The target is an HNH endonuclease from Hyphomicrobiales.

Target sequence: MPGTFRPKGAPSRKEQNREADDRRGSASKRGYNHRWSKARDTHLRRSPICIGCEAIGRTQAATVVDHVDPHHGDSAKFWDTSMWQSCCKWHHDSVKQQLEAMYAAGRIPLSELWLNSETAQRIATGLLG

Starting nanobody (VHH), numbered sequentially along the chain: EVQLVESGGGVVQPGGSLRLSCAASGFTFSIYSTYWYRQAAGIERELIASILYKGAINYVDSVKGRFTISRDNSENTMYLQMNSLRAEDTGLYYCARLEYSPSNPHTQRMYWGQGTLVTVSS

All structures and outcomes here were inferred by computation, not measured.

## Mutant 1: Y35M

The binder's Y35, in CDR1, rested against target I49 and T59. Predicted binding after Y35M was far worse than that of the starting sequence, which remained the working design. No reliable pose emerged. A flexible methionine may be unable to cover that patch as a broad aromatic ring does.

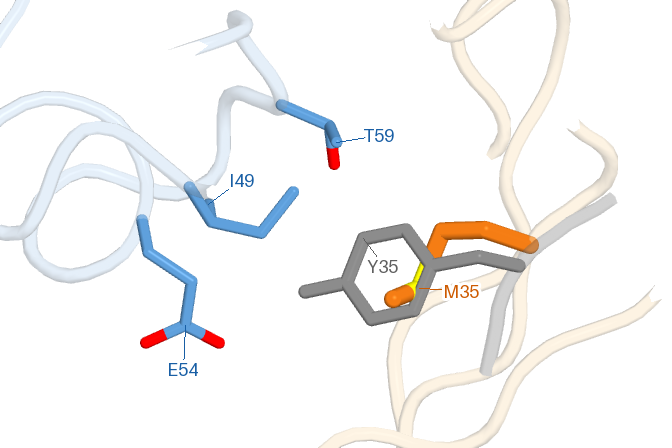
Y35M, with the old side chain in gray, the new one in orange, and target I49, E54 and T59 in blue. Each close-up shows one of several predicted models, with close polar atoms joined by dashes; only those that persist from model to model count as bonds in the text.

## Mutant 2: L52F+P105A

In CDR2, L52 lay against target G57 and R58, while P105 in CDR3 only grazed target N116. L52F+P105A made the binder's modelled binding far worse and left its placement uncertain. Phenylalanine may have crowded the interface, or losing proline may have loosened CDR3. Neither change was kept.

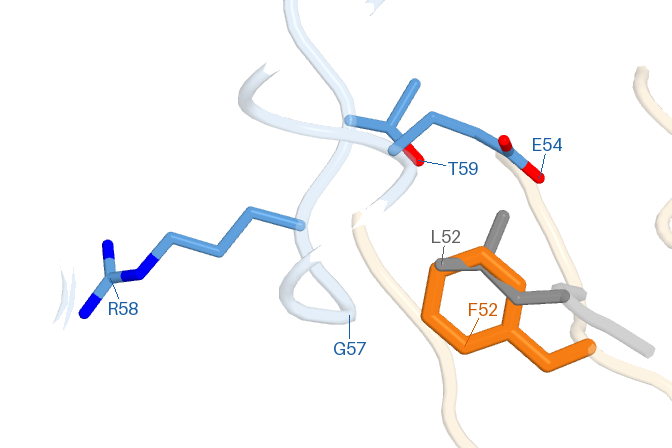
L52F overlaid on the earlier pose, with target E54, G57, R58 and T59.

## Mutant 3: A56L

A56L enlarged a CDR2 residue that just brushed target G57. This mutant was predicted to bind far more weakly than the working design and was dropped. The leucine did settle against G57, so the contacts do not explain the loss.

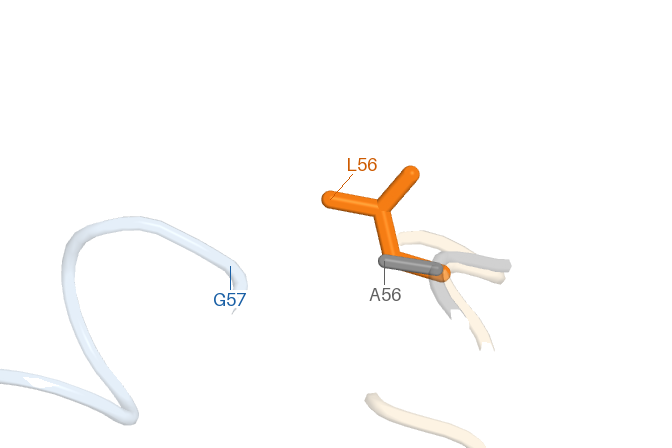
A56L beside target G57.

## Mutant 4: R109Y

R109, in CDR3, had no consistent contact with the target. The computed outcome of R109Y was no real change in binding, and arginine stayed. Tyrosine found no steady partner either. The pose shifted, bringing binder L52 against target E54 and binder A56 and N58 into contact with target G57, but these additions brought no evident benefit.

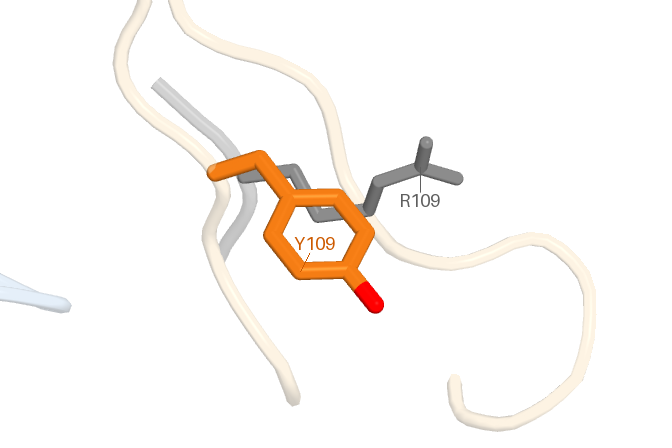
R109Y, with no target residue near enough to draw.

## Mutant 5: H106N

H106, in CDR3, leaned on target W114 and hydrogen-bonded to target N116. Predicted binding after H106N was worse than that of the working design, so histidine stayed. Asparagine held neither contact. Although it can form hydrogen bonds, it probably lacks the reach and ring surface to engage both partners.

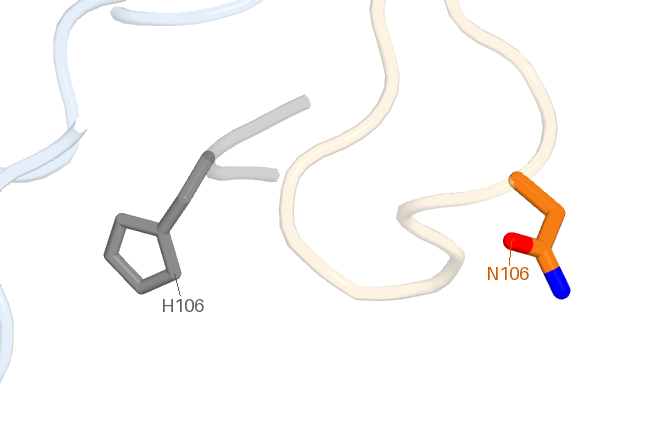
H106N, with the old binder overlaid on the new pose and no target residue close enough to show.

## Mutant 6: S33E+Q108S

S33 in CDR1 hydrogen-bonded to target E54. Q108 in CDR3 lay against target S47 and I49, bonding to the latter's backbone. S33E+Q108S made expected binding far worse, gave no dependable pose, and was discarded. Glutamate could repel the negatively charged E54, and serine may be too short to reach the I49 backbone. Either could account for the loss.

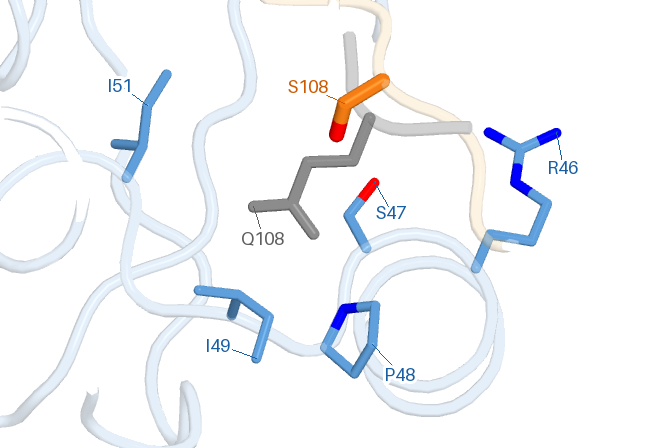
Q108S overlaid on the earlier pose, with target residues including S47, I49 and I51.

## Mutant 7: Q108Y

Q108Y replaced only the glutamine that touched target S47 and I49. This mutant was predicted to bind more strongly and became the working design.

Tyrosine kept that packing, hydrogen-bonded to the backbones of both residues, and reached target I51. The pose also shifted, settling binder A56 against target G57 and binder H106 against target N116 and S117. Tyrosine probably suits this site because it offers a ring to the nonpolar isoleucines while still bonding to exposed backbone.

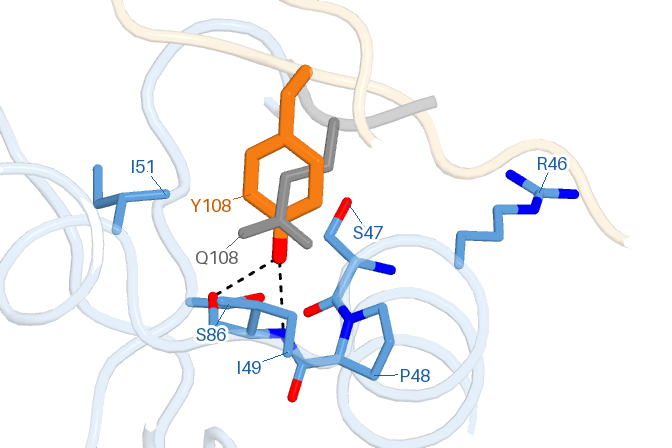
Q108Y among target R46, S47, P48, I49, I51 and S86.

## Mutant 8: Y108W

The binder's new Y108 touched target S47, I49 and I51. The outcome of Y108W was a large predicted loss of binding, and tyrosine was retained. The mutant could not be placed with confidence. Tryptophan's wider ring system may not fit, and it lacks tyrosine's hydroxyl, so being aromatic appears not to be enough.

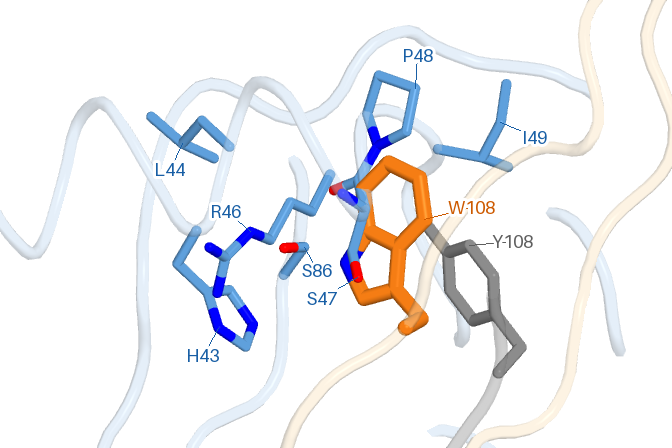
Y108W overlaid on the earlier pose, with target residues including S47, P48 and I49.

## Mutant 9: S50I+N104R

S50 in CDR2 touched and hydrogen-bonded to target T59, while N104 in CDR3 skimmed target S82 and W114. Modelled binding after S50I+N104R was far worse than that of the working design, and the pair was dropped. No clear pose remained. Isoleucine cannot supply serine's side-chain hydrogen bond, though arginine's bulk and charge may also have contributed.

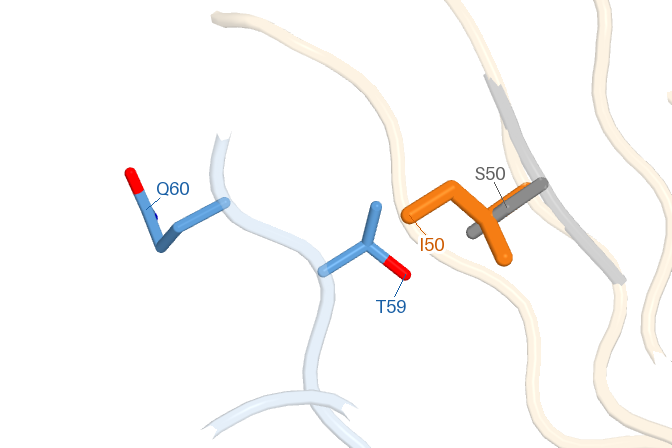
S50I overlaid on the earlier pose, with target T59 and Q60.

## Mutant 10: Y35S+L52I

Binder Y35 covered target I49 and T59, and binder L52 met target G57 and R58. Y35S+L52I made predicted binding far worse, left the pose unresolved, and was not kept. Losing the ring is a plausible cause, given Y35M, but isoleucine branches closer to the backbone than leucine and could also have disturbed packing.

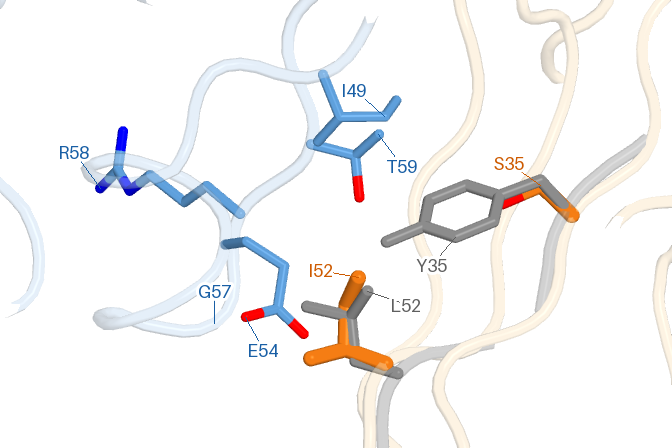
Y35S+L52I overlaid on the earlier pose, with target I49, E54, G57, R58 and T59.

## Mutant 11: A56Y+H106F

A56Y+H106F altered the alanine now resting on target G57 and the histidine touching target W114, N116 and S117. This mutant was expected to bind far more weakly than the working design and was set aside, with no trustworthy pose. Phenylalanine keeps a ring but cannot make histidine's hydrogen bond to N116. Extra bulk at binder position 56 may also have hurt, as A56L suggested.

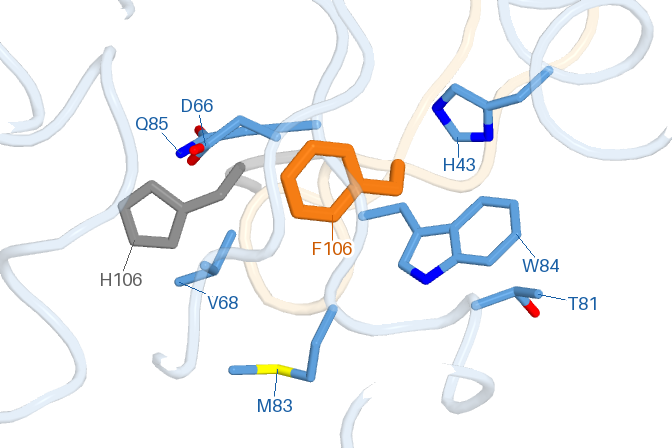
H106F overlaid on the earlier pose, with target residues including H43, M83 and W84.

## Mutant 12: H106N+Y108G

Binder H106 and Y108 tied CDR3 to the target patches around W114 and I49, respectively. The computed outcome of H106N+Y108G was a large loss of binding, so the working design stood. No convincing pose was found. H106N had already been unfavorable alone, and removing the side chain at position 108 probably added to the damage.

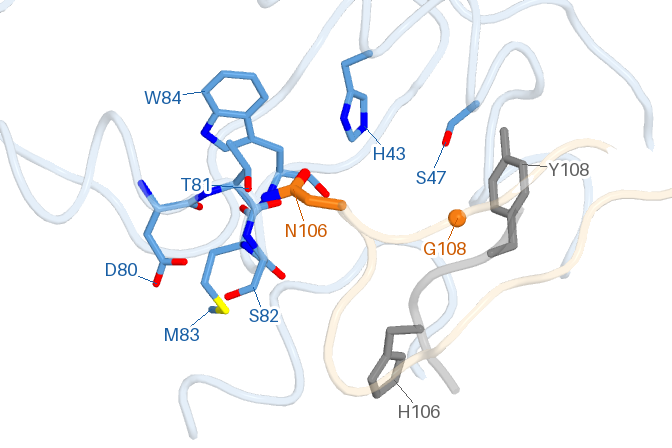
H106N+Y108G overlaid on the earlier pose, with target residues including H43, S47 and W84.

## Mutant 13: S103R

S103, in CDR3, made no lasting contact with the target. Predicted binding after S103R was far worse than that of the working design, and serine stayed. The binder adopted a different pose, in which arginine also lacked a steady partner. Direct contacts at this position offer no explanation.

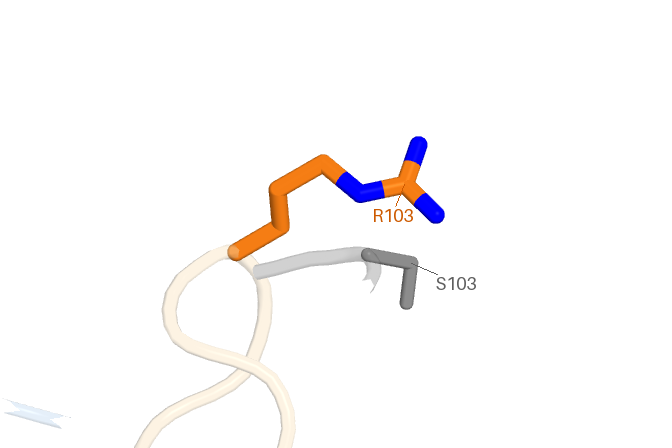
S103R, with the old binder overlaid on the new pose and no target residue within drawing range.

## Mutant 14: F29S+Y108R

F29 in CDR1 had no stable target contact, whereas binder Y108 engaged target S47, I49 and I51. F29S+Y108R made modelled binding better, and both changes entered the working design.

R108 still hydrogen-bonded to target S47, through its own backbone, and to the backbone of I49. It also lay against target I51 and added a salt bridge to target E54. Elsewhere, binder Y53 met target E54, and binder K54 bonded to target A55 and Q121, while binder S50, N58 and H106 lost some packing.

Arginine's long, partly nonpolar chain and positive tip plausibly suit a site with both isoleucine and glutamate. S29 made no steady contact, but it could have influenced the shape of CDR1, so the credit belongs to the pair.

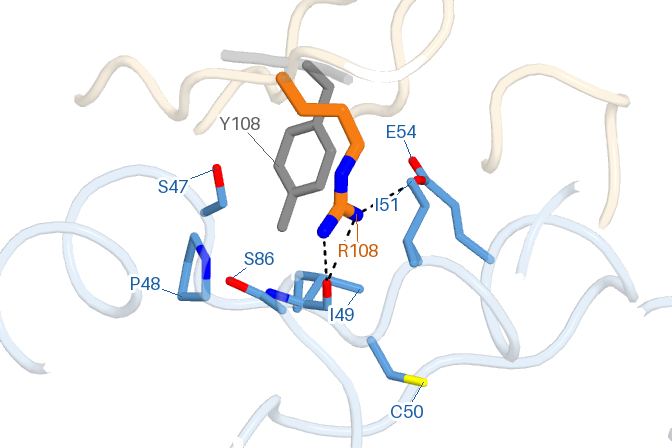
Y108R among target residues including S47, I49, I51 and E54.

## Mutant 15: K54S

K54S shortened the CDR2 lysine that hydrogen-bonded to target Q121 and the backbone of target A55. This mutant was predicted to bind about as strongly as the working design, which kept its lysine. Serine lost those bonds and only grazed target G57, but binder S50 and N58 regained packing against target T59 and R58, respectively. That may have compensated, or the lysine's bonds may have been worth little.

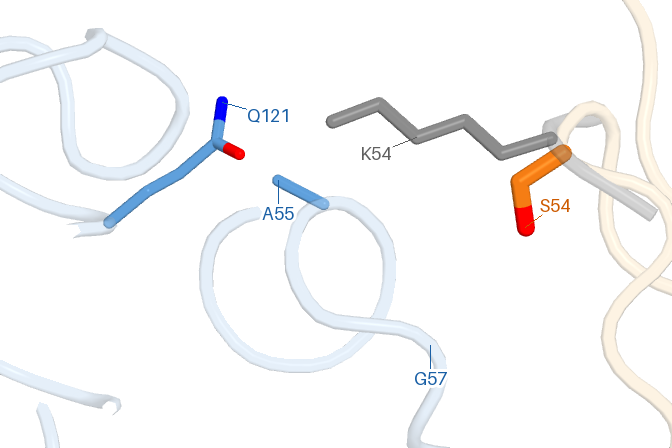
K54S with target A55, G57 and Q121.

## The resulting design

The best design carried F29S+Y108R on top of Q108Y, a net change of F29S+Q108R. It was predicted to bind far better than the start, with a confidently modelled interface.

Final sequence: EVQLVESGGGVVQPGGSLRLSCAASGFTSSIYSTYWYRQAAGIERELIASILYKGAINYVDSVKGRFTISRDNSENTMYLQMNSLRAEDTGLYYCARLEYSPSNPHTRRMYWGQGTLVTVSS

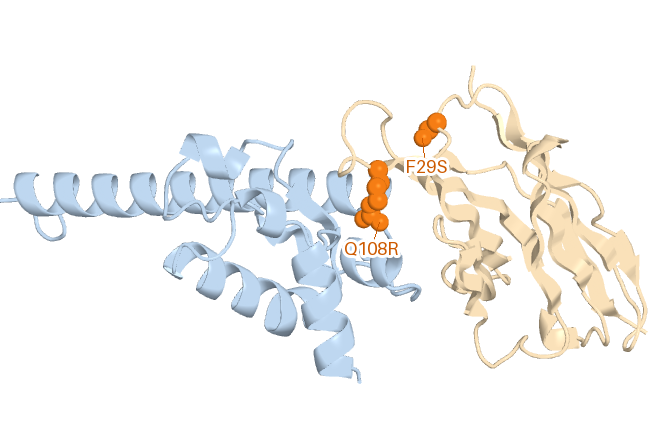
The final complex, with the target in pale blue, the binder in pale orange, and the side chains changed by F29S+Q108R as orange spheres.

## What this target wants

The predictions favor a binder that covers the target's stretch from R46 to T59 and reaches across to W114 and N116. At binder position 108, they favor a long side chain that can both pack against target I51 and hydrogen-bond to nearby backbone. Tyrosine did this, and arginine, alongside F29S, also paired with target E54. Tryptophan fared poorly, as did pairs of changes that put serine or glycine there.

Elsewhere on the binder, they favor tyrosine's ring at 35, against target I49 and T59, and histidine's polar ring at 106, against target W114 and N116. The best design also kept the hydroxyl-bearing S33 and Y100 for target E54, the polar S50 and N58 for target T59, and L52 for packing on target G57 and R58, although none of these was changed alone.

The predictions argue against bulk at binder position 56, arginine at 103 and, less certainly, a negative charge facing target E54. Binder positions 54 and 109 each tolerated the one change tried, so they may allow more freedom.